# Fitting a minibinder to a DUF2019 domain-containing protein

The binder covered a mostly helical surface on a DUF2019 domain-containing protein from Bacillaceae, where aromatic and aliphatic side chains lay among charged and polar ones.

Target sequence: MDERVNKFKEIAKKRWEYLNNDDSTKGNKYYDELLSIAKDLHSENKLHELCVLLENENIGVQFESASKLLTLSIDKVVKTLETITEKKGTLPFSAKMTLRQWRAGNLKF

Starting minibinder, 93 residues: KARIIAALEEALAGEETPIKRRIREEVEKVIEEYGLDPEVSDNLFFSYIAARIIRVARRGTPEEAKEGFDILNAFADLLKDLPIAFANGKFPN

Predicted structure:
Amino acid sequence: MDERVNKFKEIAKKRWEYLNNDDSTKGNKYYDELLSIAKDLHSENKLHELCVLLENENIGVQFESASKLLTLSIDKVVKTLETITEKKGTLPFSAKMTLRQWRAGNLKF
Amino acid sequence: KARIIAALEEALAGEETPIKRRIREEVEKVIEEYGLDPEVSDNLFFSYIAARIIRVARRGTPEEAKEGFDILNAFADLLKDLPIAFANGKFPN
């Protein structure tokens, strides 16, 4: 397993800790880092290694990994996001909007 | 932007509550600042409004937060037939 998978996990946890404390400046910084890691893994054909994170206990890790994995057309990814949308809150709302964009063909990696 | 404002008014319709009043106060600032600004896209305008609703809901009691997120979801659902997207996971301050 690529070491960047663990780095992605830790950054996803931090992102949602900051977002849940109303710090979108740091939340957005970590978003950029997560996207960068995902793009690097994708360019090396390793993006699928994030799939281990779909069952992580942290809902922020589940959301961030599922969001980046959508382009791989894996059924479990969509189901993970659908489960998250059943709750209420900032992260569930973000998951709802992410799924809407993906289903409309408007989501860009 | 007119469709976005109309959807917001519909989501806030009905009996006034403390959470609805607070949402109106915060979103009115967004409408006044960006409602006629051609440099602000519909997607960004929606995102500013959604972020204000989220912030108000999160600062409320558990019951106020539930109502606030119900309003947010109703607002987004009224716009599901438009090519409007949330700001790709980034949140305005």

Binder helices 3 and 4 lay across target T90, F93 and M97, with salt bridges to target D22, K88, K96 and R100. The binder's C-terminal loop ran past target Q101 toward W16, N28 and Y31. All structures and binding changes here are computational predictions, not experimental observations. Each trial began from the best design so far, called the parent sequence.

## Trial 1: K80->P and N88->A

In the binder's loop, K80 grazed target R100, while N88 hydrogen-bonded to target Y31 and Q101. The mutations made predicted binding about the same. A88 lost the Q101 bond, but its backbone held target Y31 and reached T98, perhaps compensating.

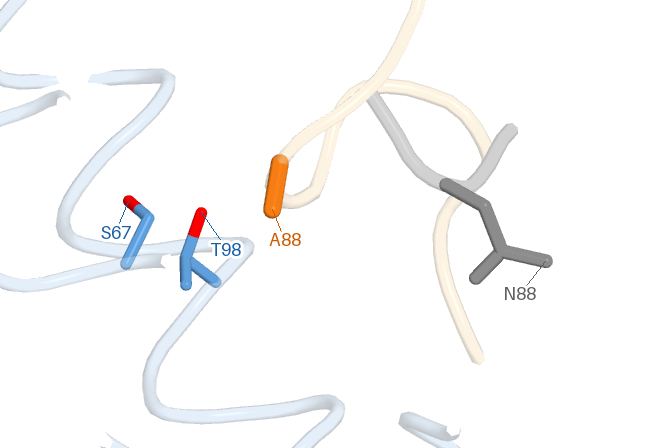
Binder N88->A near target S67 and T98, with the old side chain overlaid in gray, the new one orange and target residues blue. Throughout, dashed lines are the polar contacts of just the one model drawn; the text goes by what most predictions agree on, which may be fewer bonds.

## Trial 2: F46->M and N93->S

Binder F46, in helix 3, rested on target M97, and terminal N93 hydrogen-bonded to target S24. The variant was predicted to bind much as before. M46 made no steady contact and S93 only brushed S24, suggesting that neither original interaction was essential.

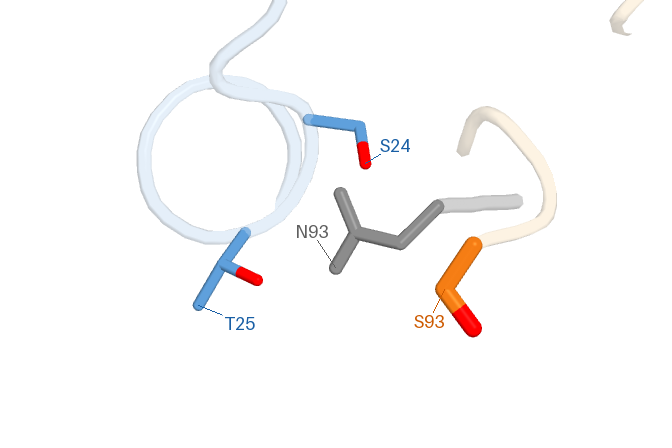
Binder N93->S beside target S24 and T25.

## Trial 3: R58->K, F86->E, K90->R and F91->I

Helix 3's R58 engaged target L19, N20 and D22. In the loop, F86 covered target F93 and M97, K90 met target N28, Y31 and D32, and F91 lay against target W16, L19 and T90. Modeled together, the mutations appeared to impair binding.

K58 and R90 kept their salt bridges, but E86 traded packing for a hydrogen bond to target S94, and I91 lost W16 and T90. Reduced hydrophobic burial is plausible, though no mutation was isolated.

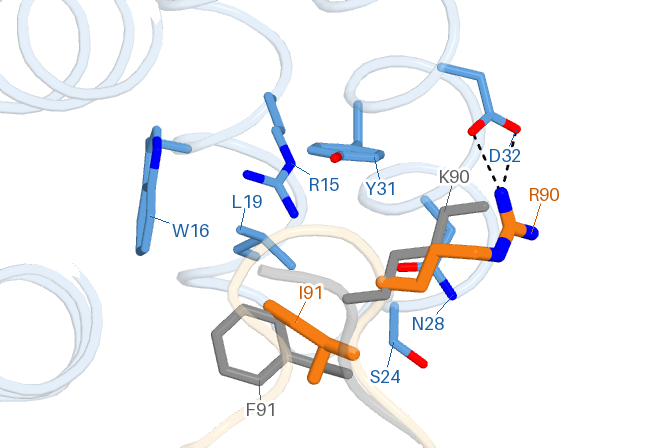
Binder F91->I and K90->R among target W16, L19, N28, Y31 and D32.

## Trial 4: K66->D and N88->A

Helix 4's K66 scarcely reached target K88, and loop residue N88 bonded to target Y31 and Q101. The pair made predicted binding stronger and was carried forward. D66 packed against target K88 and formed a salt bridge, while binder A88 only grazed Y31. Replacing like charges with opposite ones makes chemical sense, although the gain belongs to the pair.

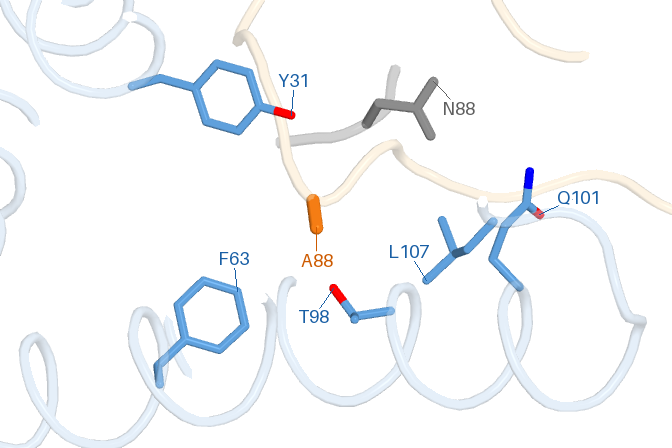
Binder N88->A near target Y31, T98 and Q101.

## Trial 5: I84->S and K90->H

Loop residue I84 brushed target Q101, and K90 formed a salt bridge with target D32. The variant was expected to bind about as well as the parent sequence. S84 settled against target M97, while H90 lost the bridge but stayed on target N28 and Y31, so that charge pair seemed dispensable.

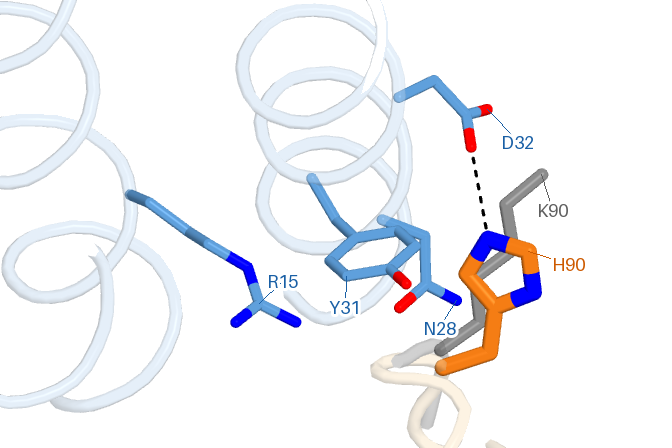
Binder K90->H beside target N28, Y31 and D32.

## Trial 6: K80->P

Binder K80 had only a glancing contact with target R100. In the model, proline appeared to leave binding essentially unaffected. Gains and losses may have canceled: binder L79 gained a backbone bond to R100, for example, while binder D77 lost its salt bridge there.

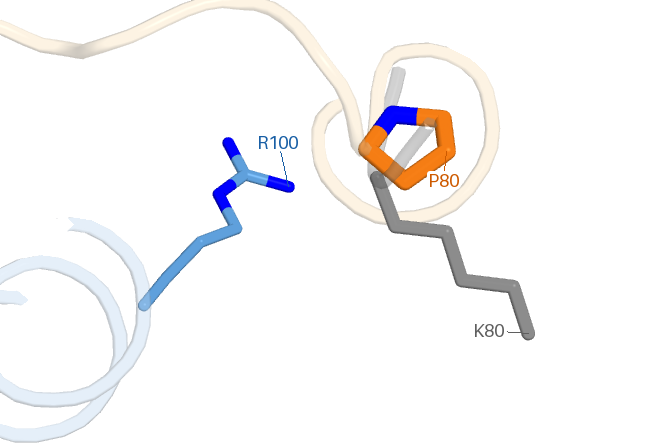
Binder K80->P near target R100.

## Trial 7: A50->Q

Helix 3's A50 sat against target F93. Glutamine made computed binding little different. Q50 still met the ring, so there was apparently room for a longer side chain, although binder F86 lost contact with target M97.

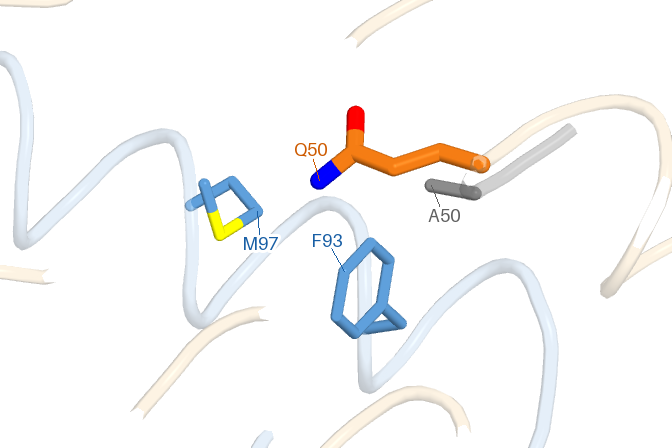
Binder A50->Q beside target F93 and M97.

## Trial 8: F86->M

Loop residue F86 lay on target F93 and M97. With methionine, the design was predicted to bind about equally well. M86 kept both contacts, suggesting that a flexible hydrophobic chain could stand in for the ring.

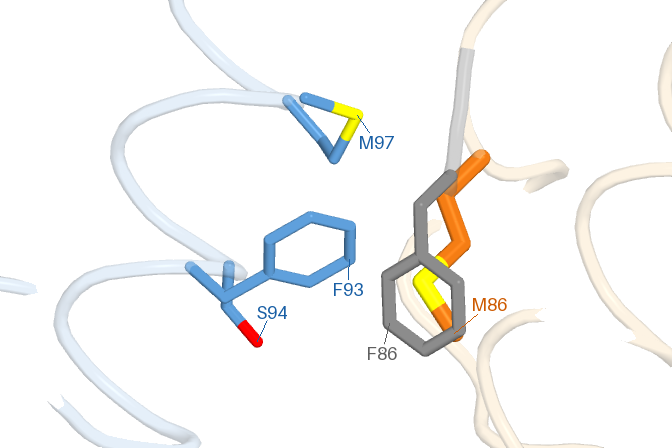
Binder F86->M beside target F93, S94 and M97.

## Trial 9: V27->A, R58->A, K90->L and N93->D

Helix 2's V27 had no stable target contact. Binder R58 and K90 paired with target D22 and D32, respectively, and N93 bonded to target S24. When modeled, the combination appeared to weaken binding.

A58 lost its contacts, L90 retained only target N28, and D93 merely skimmed S24. The cumulative loss of polar interactions could explain this, but an effect of A27 on the fold cannot be excluded.

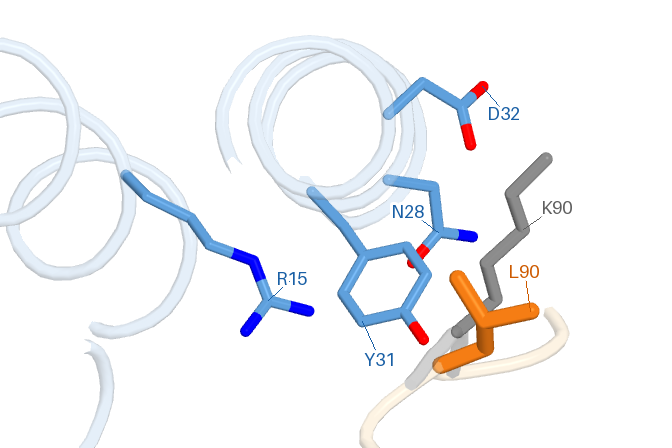
Binder K90->L near target N28, Y31 and D32.

## Trial 10: K90->Y

Binder K90 lay along target N28 and Y31 and paired with D32. Tyrosine left predicted binding roughly unchanged. Y90 packed against those same residues and hydrogen-bonded to D32, so a ring with a polar tip apparently substituted for lysine.

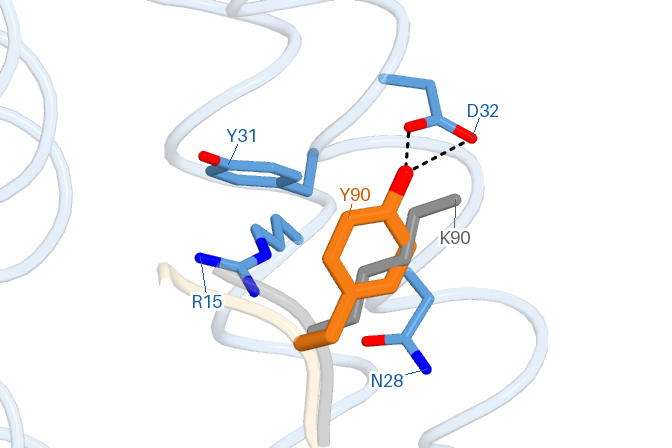
Binder K90->Y with target R15, N28, Y31 and D32.

## Trial 11: K80->M and P83->I

Loop residues K80 and P83 lightly touched target R100 and N106, respectively. The variant was predicted to bind worse. M80 packed against R100 and binder I84 gained a backbone bond to target Q101, while binder R58 lost its bond to target L19. These mixed changes explain little; removing proline may have loosened the loop.

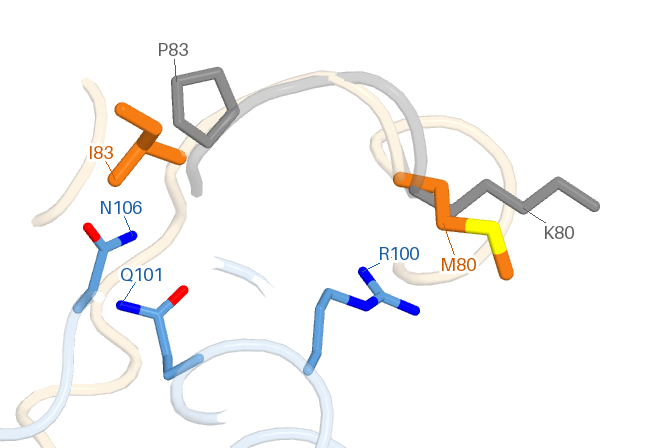
Binder P83->I and K80->M near target R100, Q101 and N106.

## Trial 12: D66->Y and K80->W

Binder D66 formed a salt bridge with target K88, and K80 grazed target R100. In the model, the mutations appeared to impair binding severely. Y66 kept the packing without the charge pair, W80 still hardly reached R100, and binder R59 lost its bridge to target D22. Poorer electrostatics may have contributed, but neither mutation was tested alone.

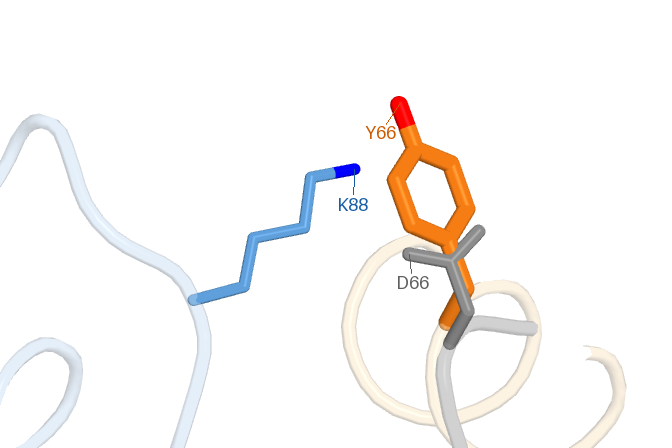
Binder D66->Y beside target K88.

## Trial 13: D66->Q, F69->T, L72->M and F86->I

Along helix 4, D66 held target K88, F69 covered target G89 and T90, and L72 met target F93. Loop residue F86 touched target F93 and M97. The mutations made predicted binding far weaker. The binder could not be placed reliably, so there were no trustworthy contacts to explain the loss.

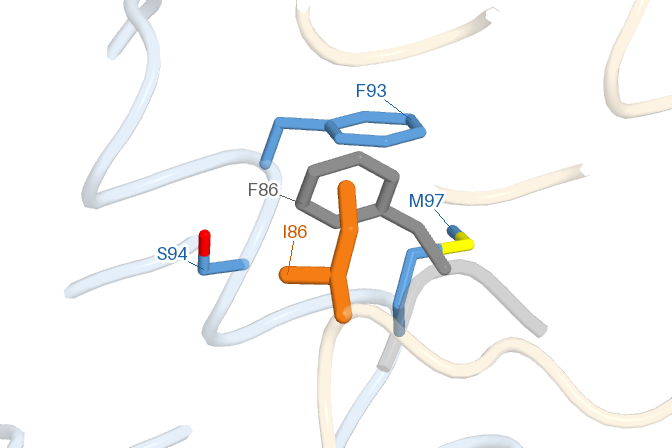
Binder F86->I with target F93, S94 and M97.

## Trial 14: A50->Q, K80->P, I84->S and K90->H

Binder A50 touched target F93, K80 and I84 skimmed target R100 and Q101, and K90 paired with target D32. The combination was predicted to bind better and became the parent sequence.

Q50 stayed on F93, S84 packed against target M97, and H90 hydrogen-bonded to D32. Backbone hydrogen bonds appeared from binder P80, S84, F86 and A88 to target R100, Q101, S94 and T98, respectively, though helix 3 shed some contacts. These mutations had looked neutral in smaller sets; together they may have seated the loop more snugly.

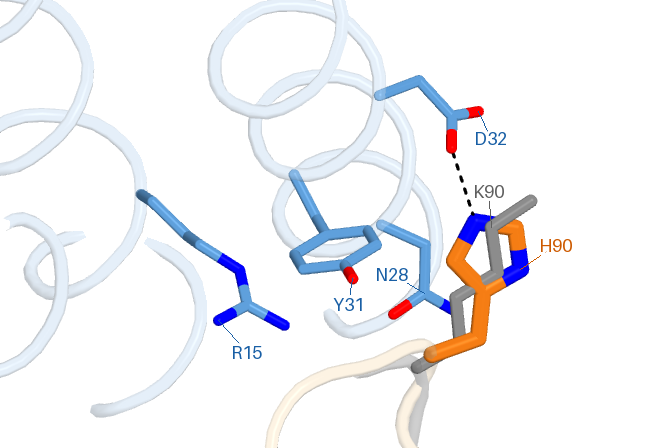
Binder K90->H among target R15, N28, Y31 and D32.

## Trial 15: L36->D

Binder L36 sat in a loop without steady target contact. Modeled aspartate appeared to enhance binding, and it was kept. D36 also stayed off the target, while binder L79 gained a backbone bond to target R100 and A87 packed against target Q101. Any benefit was presumably indirect, perhaps through overall charge or loop conformation.

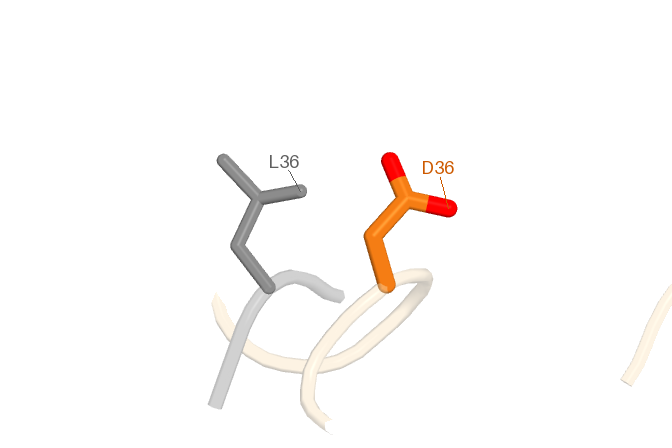
Binder L36->D, with no target residue close enough to draw.

## Trial 16: L72->S

Helix 4's L72 rested against target F93. Serine made predicted binding much weaker. S72 scarcely reached the ring, and new contacts elsewhere did not compensate. A small polar side chain probably left a gap where leucine had fitted closely.

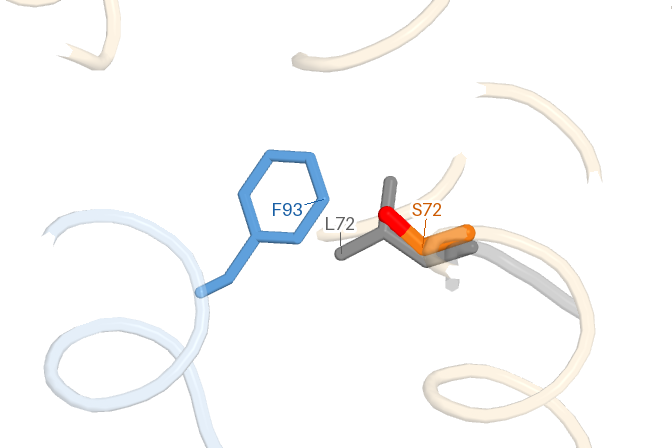
Binder L72->S beside target F93.

## Trial 17: L72->M and H90->Y

Binder L72 met target F93, while H90 lay on target N28 and Y31 and bonded to D32. The variant was predicted to bind far worse. M72 still touched F93, but Y90 retained only N28. Methionine may have fitted poorly, or tyrosine, tolerated earlier, may not have suited the altered loop; the trial could not separate these.

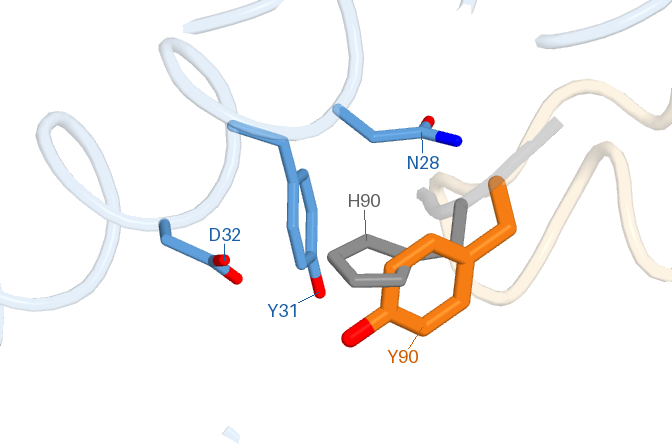
Binder H90->Y near target N28, Y31 and D32.

## What the predictions favor

The best design came from trial 15 and was predicted to bind far better than the start. It carried L36->D, A50->Q, K66->D, K80->P, I84->S, N88->A and K90->H.

Final sequence: KARIIAALEEALAGEETPIKRRIREEVEKVIEEYGDDPEVSDNLFFSYIQARIIRVARRGTPEEADEGFDILNAFADLLPDLPSAFAAGHFPN

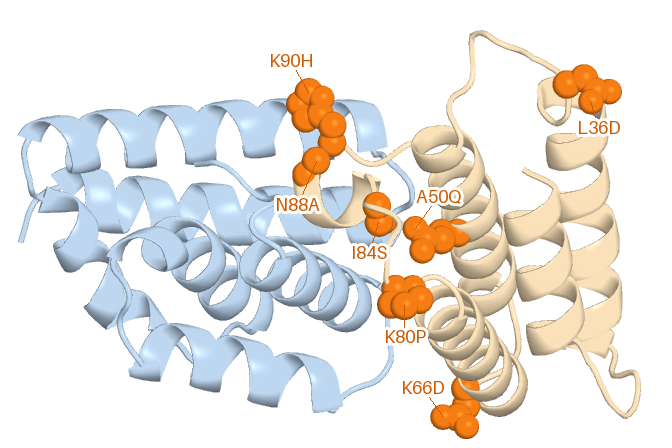
The final complex, with the target pale blue, the binder pale orange and mutated side chains as orange spheres.

The predictions favor a closely fitted hydrophobic center, most clearly binder L72 against target F93. Phenylalanine or methionine suits binder position 86. Binder F69 on target G89 and T90, and F91 on target W16 and L19, look worth keeping, though both were changed only in groups.

Around that center, the favored design pairs binder D66 and D70 with target K88, D77 with target K96, and R58 with target D22. Its loop, with P80, S84 and A88, bonds extensively through the backbone, and position 90 appears to prefer a side chain that can lie on target Y31 and offer D32 a polar group. Off the interface, aspartate is favored over leucine at binder position 36.

The clearest thing to avoid is a small polar residue at binder position 72. The predictions also disfavor combinations that remove the binder's acid at 66, arginine at 58 or proline at 83, or that strip hydrophobic packing from 86 and 91.